# Minibinder variants against a clathrin heavy chain linker protein

The target was a clathrin heavy chain linker core motif domain-containing protein from rosids.

Target sequence: MVVVQSNNVSTVNEALNEIHVEEEDYDRLRESIDLHHNFDQIGLAQKIEKHEMLEMRRVAAYIYKKEGKWKHSIVLSKKDKIYKDAMETVSQSGDRELLRSCLFTSLNRERRNALHRASLFVMT

Starting binder sequence: MLELLVNLLITIARNFVGDERAARRAQYYYNEIMGNPYSNRKQAEGYRMLISIAEDLKRRVSKSPVKKGLNVVITVTKRLLEEVEAHN

This is the structural model for those sequences.
């Protein structure tokens, strides 16, 4: 009985989340994920991580972070060039190897950005 | 659970079908079910009406996630109806 009721709740939550994805209503999707935990969290993240809308991909990164999939969340944030979120996730993980790797990447990005800005001034 | 289920139904009615009347009917029957916690007859009637709304909407949609959502509404509401009727 309890197992059957839990499966029904999971099924309804998953259907509702799929509807929010289809609506492209990332705010309601995020709210649903925060309020209702009984569903396949990783399955949802995998489904939306390659979504064409940035905000949906941010929801995937959020799910991965919340579920302790630190590397996957960090990779998604770096792929979308949201390095602040990647560093925040590294900090929450407590993983020193991820911190070292992410700091190295951030420093290289800052160097490239500085060179790009200098190049832009010369060309304009 | 019923709140989630009706929210799913209303969301589909409004946002994918554009049927505000169906959404208002779903809200009405949800309120009837919740407002009559000691009347199995009124609850069963409310569940049957929710199923009817969902089945009508299902005939009018083509997108797979929307059809799946309506199938979930129908299936879970039928289980709730069976529970109420078992105690009738």
């Amino acid at each position: 009985m309890v197992v059957v009721q839990s499966n029904n709740v999971s099924t309804v939550n998953e259907a509702l989340n799929e509807i929010h994805v289809e609506e492209e209503d990332y705010d309601r999707l995020r709210e649903s994920i925060d309020l209702h935990h009984n569903f396949d969290q990783i399955g949802l993240a995998q489904k939306i991580e390659k979504h064409e809308m940035l905000e949906m991909r941010r929801v995937a990164a959020y799910i991965y972070k919340k579920e302790g999939k630190w590397k996957h969340s960090i990779v998604l944030s770096k792929k979308d060039k949201i390095y602040k979120d990647a560093m925040e996730t590294v900090s929450q993980s407590g993983d020193r190897e991820l911190l070292r790797s992410c700091l190295f990447t951030s420093l290289n990005r800052e160097r490239r950005n500085a060179l790009h800005r200098a190049s832009l001034f010369v060309m304009t | 659970m019923l709140e989630l289920l009706v929210n799913l139904l209303i969301t589909i009615a409004r946002n994918f079908v554009g049927d505000e009347r169906a959404a208002r009917r779903a809200q009405y029957y949800y309120n009837e079910i919740m407002g009559n916690p000691y009347s199995n007859r009124k609850q069963a009637e409310g569940y049957r009406m929710l199923i009817s709304i969902a089945e009508d909407l299902k005939r009018r949609v083509s997108k797979s996630p929307v059809k799946k959502g309506l199938n979930v509404v129908i299936t879970v509401t039928k289980r709730l109806l069976e529970e109420v009727e078992a105690h009738n």

All structures and binding outcomes described here were computed, and none was measured in an experiment.

## Trial 1: Thr11Phe

Binder Thr11, in helix 1, only grazed target Ile19, Glu23 and Arg28. Changing it to phenylalanine made the design less likely to bind, by the model, and the starting sequence remained the running best. The variant could not be placed reliably on the target. A large ring may have been hard to accommodate in the interface as it then stood.

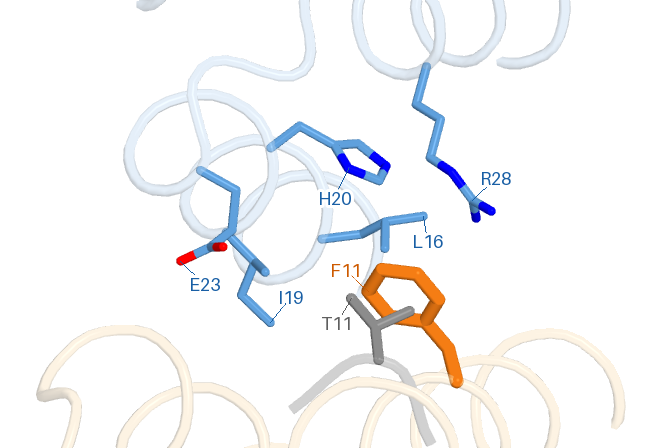
Thr11Phe near target Leu16, Ile19, His20, Glu23 and Arg28, with the old side chain in gray, the new one in orange and target residues in blue. Dashes in these pictures mark polar contacts in a single prediction; the discussion ignores those that don't recur across predictions.

## Trial 2: Leu5Gln

Leu5, in binder helix 1, rested against target Val12 and was changed to glutamine. The result was a predicted loss, so leucine stayed. No dependable bound structure emerged, plausibly because a polar amide is a poor partner for valine and is costly to bury without a hydrogen bond.

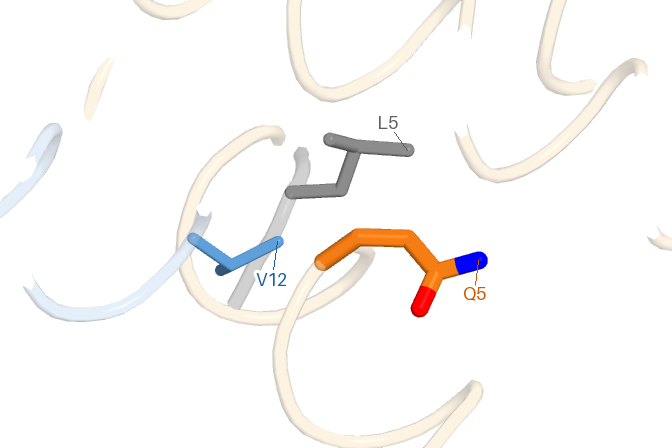
The binder's Leu5Gln change beside target Val12.

## Trial 3: Lys63Tyr

Tyrosine replaced Lys63, a binder loop residue that formed a salt bridge with target Glu22. The variant was inferior to the running best by the score and was set aside. Its position on the target was uncertain, but removing a positive charge beside an acidic patch was a likely cause.

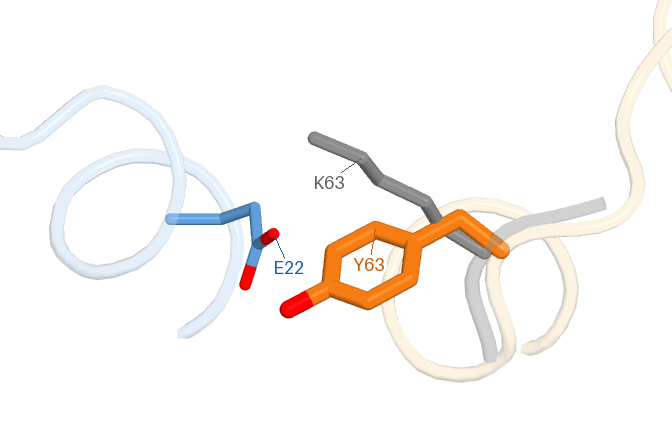
Lys63Tyr near target Glu22, with the variant overlaid on the earlier design's pose.

## Trial 4: Leu4His and Asn15Arg

Two residues of binder helix 1 changed together: Leu4, which lay against target His36, became histidine, and Asn15, which touched and hydrogen-bonded to target Glu23, became arginine. The pair was predicted to diminish binding and was dropped. The model gave no trustworthy arrangement of the two chains. Either the lost nonpolar surface at position 4 or the longer side chain at 15 could have been responsible.

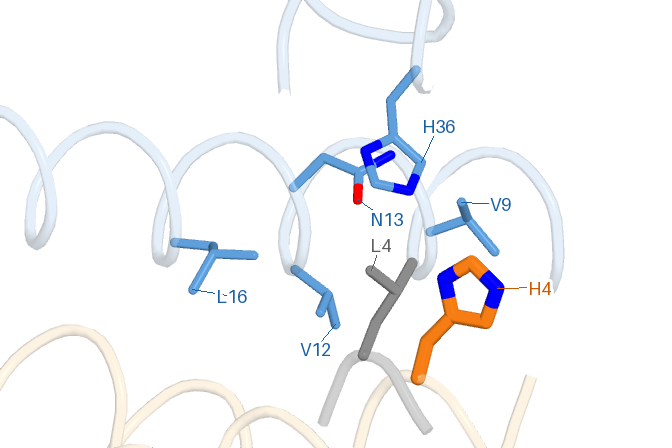
Leu4His among target Val9, Val12, Asn13, Leu16 and His36.

## Trial 5: Glu83Leu

Binder Glu83, in helix 4, had no consistent contact with the target. With leucine in its place, the model rated the design less likely to bind, and glutamate was retained. The complex was poorly defined, and the contacts did not explain the loss.

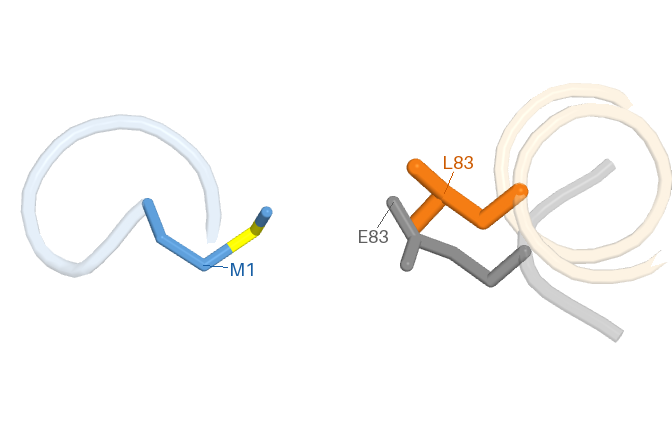
The binder's Glu83Leu change, shown with target Met1.

## Trial 6: Leu4Phe, Lys63Arg and Val76Lys

These changes replaced binder Leu4, which touched target His36; Lys63, which paired with target Glu22; and Val76 of helix 4, which brushed target Asn8 and Val12. Together they brought a predicted loss, and none was kept. No reliable interface was modelled. Arginine preserved the charge at 63, whereas lysine at 76 put a new charge near a nonpolar target residue and may have been more disruptive, though the effects could not be separated.

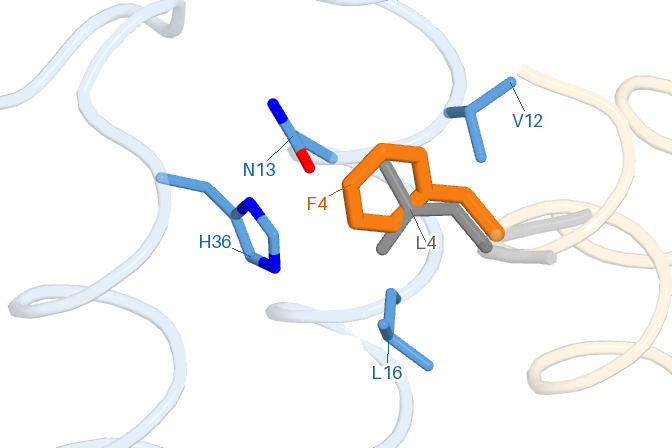
Leu4Phe superimposed on the earlier design's pose, near target Val12, Asn13, Leu16 and His36.

## Trial 7: Leu4Lys, Asn7His and Asn15His

All three changes fell in binder helix 1, where Leu4 met target His36, Asn7 lightly touched target Leu16, and Asn15 hydrogen-bonded to target Glu23. By the score the combination was inferior, leaving the running best as it was. The model could not settle on a binding mode. As in trial 4, a nonpolar contact and a hydrogen-bonding residue were altered at once, and either might have mattered.

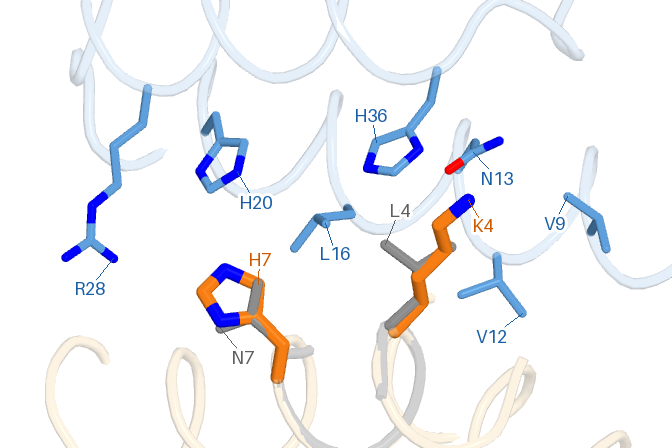
Leu4Lys and Asn7His overlaid on the earlier design's pose, with target residues including Val12, Leu16, His20 and His36.

## Trial 8: Ile12Leu, Phe16Trp and Arg79Thr

In binder helix 1, Ile12 leaned on target Ile19, and Phe16 covered target Ile19, Glu22 and Glu23; in helix 4, Arg79 hydrogen-bonded to target Asn8. Changing them to leucine, tryptophan and threonine, respectively, left predicted binding about the same, and the running best stood.

Leu12 still met target Ile19. Trp16 left that residue, stayed against target Glu22 and Glu23, and hydrogen-bonded to the latter, while Thr79 hardly reached target Asn8. Binder Pro65 gained contact with target Glu22, but binder Lys63 lost its salt bridge and binder Asn15 its packing against target Glu23. These gains and losses may have roughly cancelled.

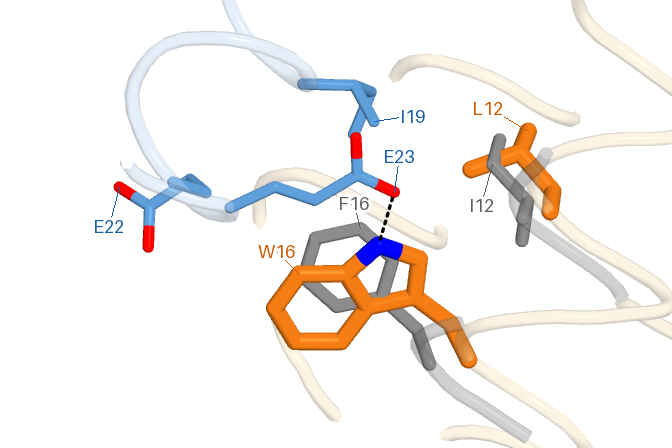
Phe16Trp and Ile12Leu facing target Ile19, Glu22 and Glu23.

## Trial 9: Met1Val

The binder's first residue, Met1, sat against target Asn8 and Val9 and was changed to valine. The variant was about level with the running best by the score and was not adopted. Val1 touched the same target residues, suggesting that a shorter nonpolar side chain was enough there.

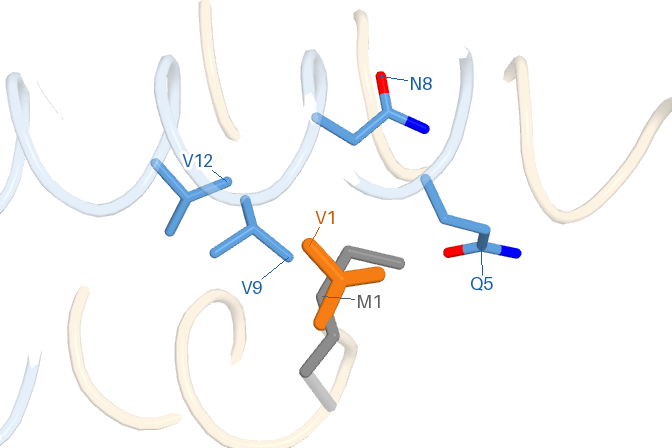
Met1Val beside target Gln5, Asn8, Val9 and Val12.

## Trial 10: Phe16Trp

Binder Phe16, in contact with target Ile19, Glu22 and Glu23, became tryptophan, this time alone. The design was about as likely to bind as before, by the model, so phenylalanine stayed. Trp16 again gave up target Ile19 and hydrogen-bonded to target Glu23, presumably through its indole NH. Binder Pro65 gained target Glu22, while binder Ile12 and Asn15 stopped packing against target Ile19 and Glu23, respectively. The new bond apparently came at the expense of nonpolar contact.

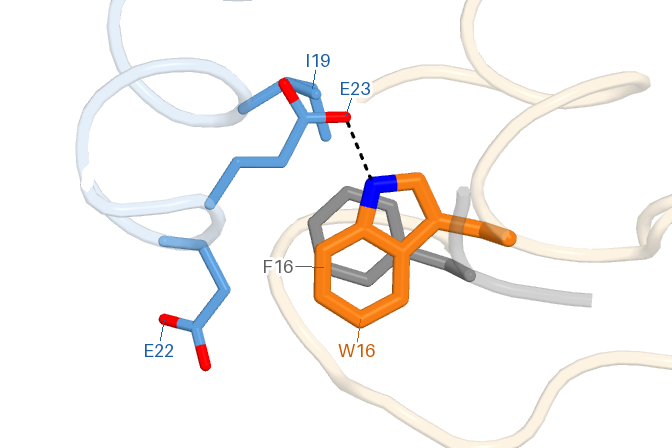
Phe16Trp with target Ile19, Glu22 and Glu23.

## Trial 11: Met1Trp

Tryptophan took the place of binder Met1, the terminal residue lying against target Asn8 and Val9. This was predicted to diminish binding, and methionine was kept. No bound arrangement was predicted with confidence. Since valine had been tolerated, the bulk and rigidity of the indole ring were the likelier problem.

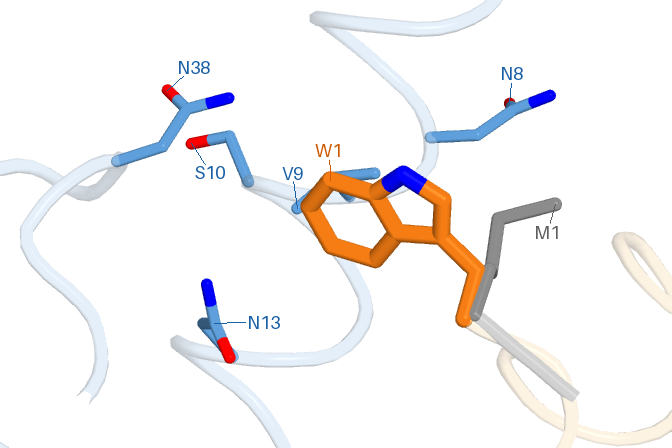
Met1Trp laid over the earlier design's pose, near target Asn8, Val9, Ser10, Asn13 and Asn38.

## Trial 12: Pro65Arg

Pro65, at the start of binder helix 4, made only glancing contact with target Glu18, Ile19 and Glu22. Arginine there produced a predicted loss and was not carried forward. The variant's placement was unreliable. A charge complementary to the nearby glutamates was evidently not sufficient, perhaps because a flexible side chain offered little shape for the target to fit against.

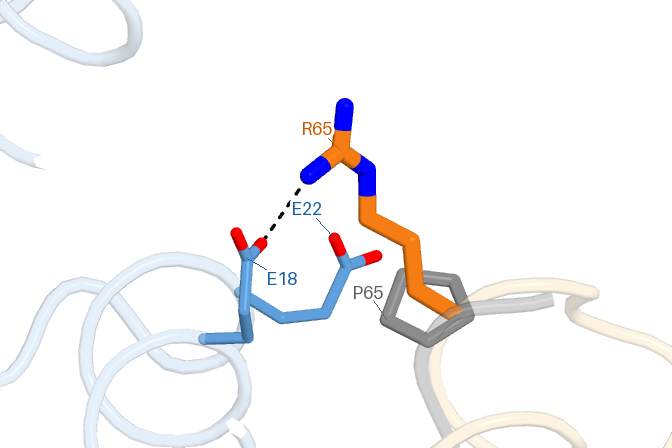
Pro65Arg near target Glu18 and Glu22.

## Trial 13: Phe16Leu and Pro65Tyr

Binder Phe16, which covered target Ile19, Glu22 and Glu23, became leucine, and binder Pro65, which skimmed target Glu18, Ile19 and Glu22, became tyrosine. The pair gave a large predicted gain and became the running best.

Tyr65 lay across target Glu18, Ile19, Glu22 and Glu23 and hydrogen-bonded to Glu23, the only target residue that binder Leu16 packed against. Along helix 1, binder Leu4 and Leu8 gained target Val12, and binder Thr11 gained target Leu16. Binder Leu8 lost target Ala15, and binder Asn15 lost both its packing and its hydrogen bond with target Glu23.

Tyrosine probably suited this patch because its ring could cover the isoleucine and the glutamates' carbon stems while its hydroxyl reached a carboxylate. The smaller residue at 16 may have made room for it, so neither change could be credited alone.

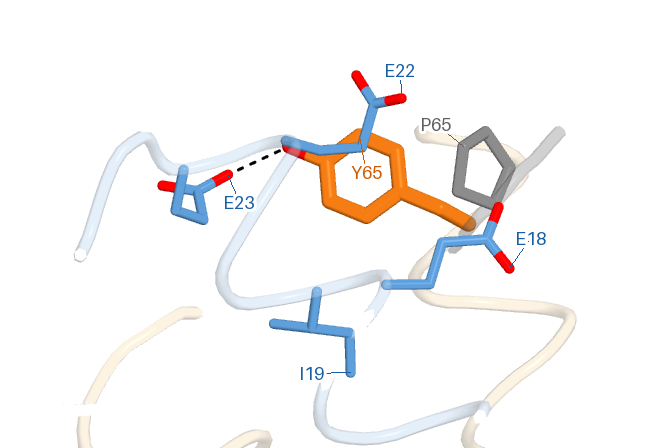
Pro65Tyr with target Glu18, Ile19, Glu22 and Glu23.

## Trial 14: Val76Leu

In the running best, Val76 of binder helix 4 rested on target Asn8. Lengthening it to leucine was predicted to boost binding, and the change was carried forward. Leu76 kept the same partner. Elsewhere, binder Leu5 and Leu16 gained contact with target Val12 and Ile19, respectively, while binder Met1 lost target Val9 and binder Val72 lost target Ala15. The longer side chain may have adjusted how the helices sat on the target.

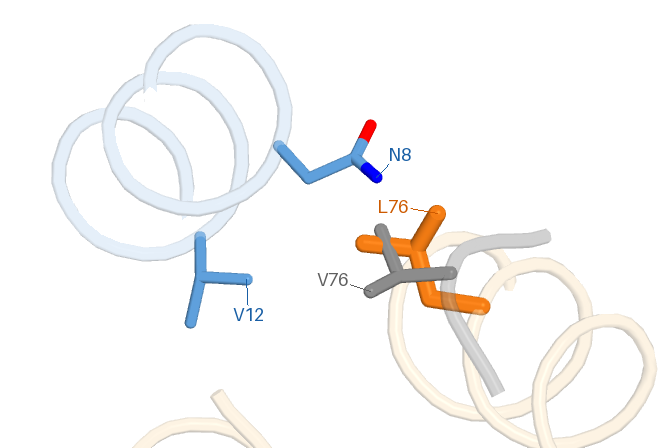
Val76Leu beside target Asn8 and Val12.

## Trial 15: Leu16Phe

Binder Leu16, now touching target Ile19 and Glu23, was returned to phenylalanine. By the model, the design was far less likely to bind, and the running best kept leucine. Phe16 met the same target residues, but binder Thr11 lost target Leu16 and binder Tyr65 lost target Glu18. New packing of binder Met1, Lys68 and Val72 against target Val9, Glu18 and Ala15, respectively, did not compensate. In this background the ring may have nudged its neighbours out of place, although the contacts hardly accounted for so large a drop.

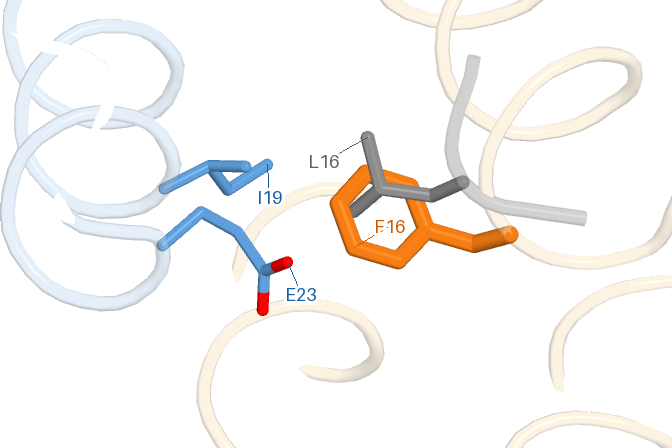
The binder's Leu16Phe change against target Ile19 and Glu23.

## Trial 16: Lys68His

Lys68, in binder helix 4, formed a salt bridge with target Glu18 and was changed to histidine. A large predicted loss followed, so lysine stayed. The model found no convincing complex. Histidine is shorter and mostly uncharged at neutral pH, so it probably could not maintain the ion pair.

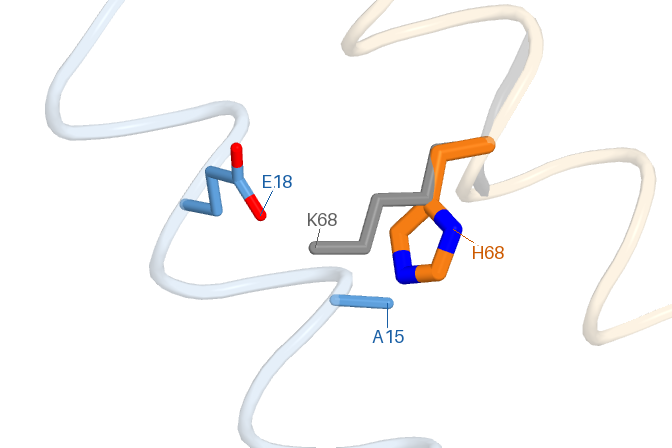
Lys68His overlaid on the earlier design's pose, near target Ala15 and Glu18.

## Trial 17: Gly69Ile and Val72Asn

In binder helix 4, Gly69 just reached target Ala15, and Val72 sat against target Thr11 and Val12. With isoleucine at 69 and asparagine at 72, the design was far inferior by the score, and both changes were discarded. Its docking was too uncertain to interpret. Isoleucine may have crowded a close approach between the helices, asparagine may have spoiled a nonpolar contact, or both.

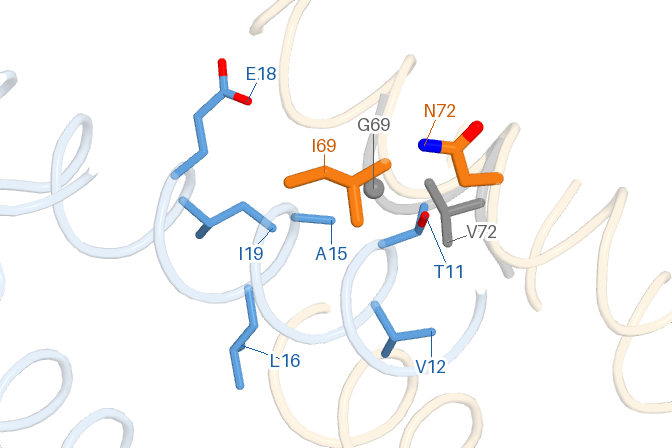
Val72Asn and Gly69Ile superimposed on the earlier design's pose, with target Thr11, Val12, Ala15, Leu16, Glu18 and Ile19.

## Trial 18: Leu4Lys and Leu76Ile

Binder Leu4, by now against target Val9 and Val12, became lysine, while binder Leu76, against target Asn8, became isoleucine. The changes were predicted to diminish binding sharply and were not kept. The binder was modelled in a different position, with Lys4 touching target Glu18 and forming a salt bridge with target Glu22, and Ile76 meeting target Glu23. Lysine plausibly suited the acidic patch better than the valines, though the part played by isoleucine was not isolated.

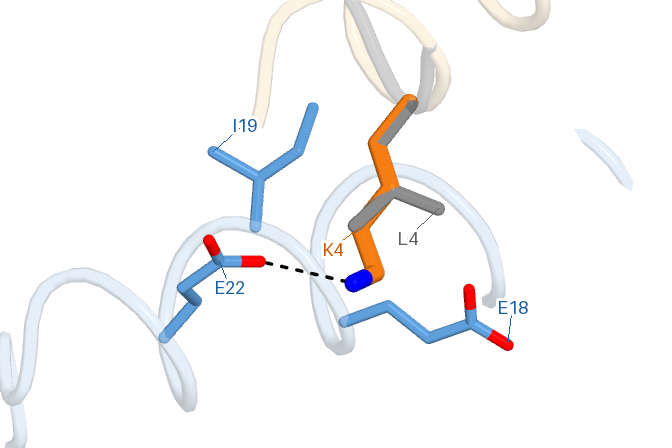
Leu4Lys near target Glu18, Ile19 and Glu22, with the earlier binder overlaid on the variant's pose.

## Trial 19: Thr11Phe, Leu16Phe and Arg79Gln

Phenylalanine replaced both binder Thr11, which touched target Leu16, and binder Leu16, which touched target Ile19 and Glu23. Glutamine replaced binder Arg79, by then only in faint contact with target Asn8. The variant was more likely to bind, by the model, and became the running best.

Phe11 spread across target Leu16, His20 and Arg28, while Phe16 and Gln79 kept their predecessors' contacts. Binder Leu8 lost target Val12, and binder Tyr65 lost target Glu18. The wider reach of Phe11 was a plausible source of the gain, since an aromatic face can pack against leucine, histidine and arginine alike. Yet each phenylalanine had been a predicted loss when tried alone in an earlier background, so their effects apparently depended on the surrounding residues, and Gln79 may also have contributed.

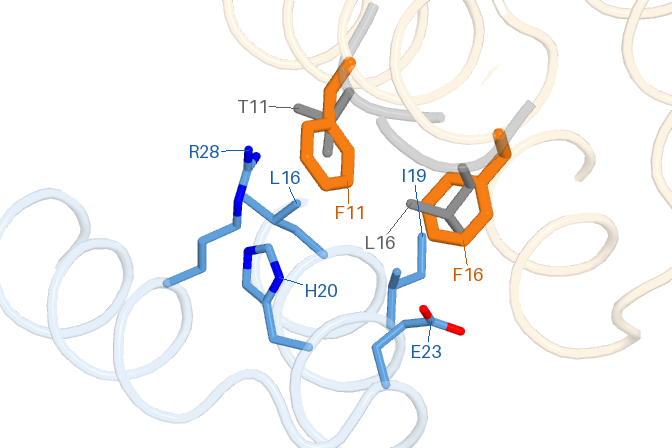
The binder's Thr11Phe and Leu16Phe changes with target Leu16, Ile19, His20, Glu23 and Arg28.

## The design with Thr11Phe, Pro65Tyr, Val76Leu and Arg79Gln

The variant from trial 19 was the best overall, far superior to the start by the score and with a confidently predicted interface. Binder position 16 ended as the phenylalanine it had been at the start.

Final binder sequence: MLELLVNLLIFIARNFVGDERAARRAQYYYNEIMGNPYSNRKQAEGYRMLISIAEDLKRRVSKSYVKKGLNVVITLTKQLLEEVEAHN

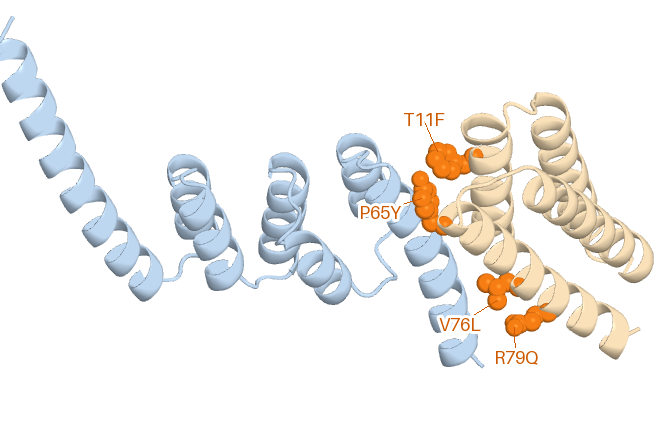
The whole final complex, with the target in pale blue, the binder in pale orange and side chains that differ from the start as orange spheres.

## What the predictions favored

The predictions favored a nonpolar face on binder helices 1 and 4, laid along the target's helical stretch from Asn8 to Glu23. Binder Leu4, Leu5, Leu8 and Ile12 met target Val9, Val12, Leu16 and Ile19, respectively. Binder Val72 covered target Thr11 and Val12, and leucine was preferred to valine at binder position 76, against target Asn8. Methionine or valine served at binder position 1.

At the acidic end of that stretch, the favored design combined positive charge with aromatic packing. Binder Lys68 paired with target Glu18, and binder Lys63 with target Glu23 (Glu22 at the start). Binder Tyr65 supplied both a ring over target Ile19 and a hydrogen bond to target Glu23. Phenylalanines at binder positions 11 and 16 were favored together, alongside Tyr65, Leu76 and Gln79; with Thr11 and Arg79 in that background, leucine was much preferred at 16.

Among single binder changes, the predictions argued against glutamine at 5, tryptophan at 1, arginine at 65, leucine at 83 and removal of the charge at 63 or 68. Polar or charged residues at 4, 72 and 76, and bulk at 69, also looked worth avoiding, although that evidence came only from combined changes.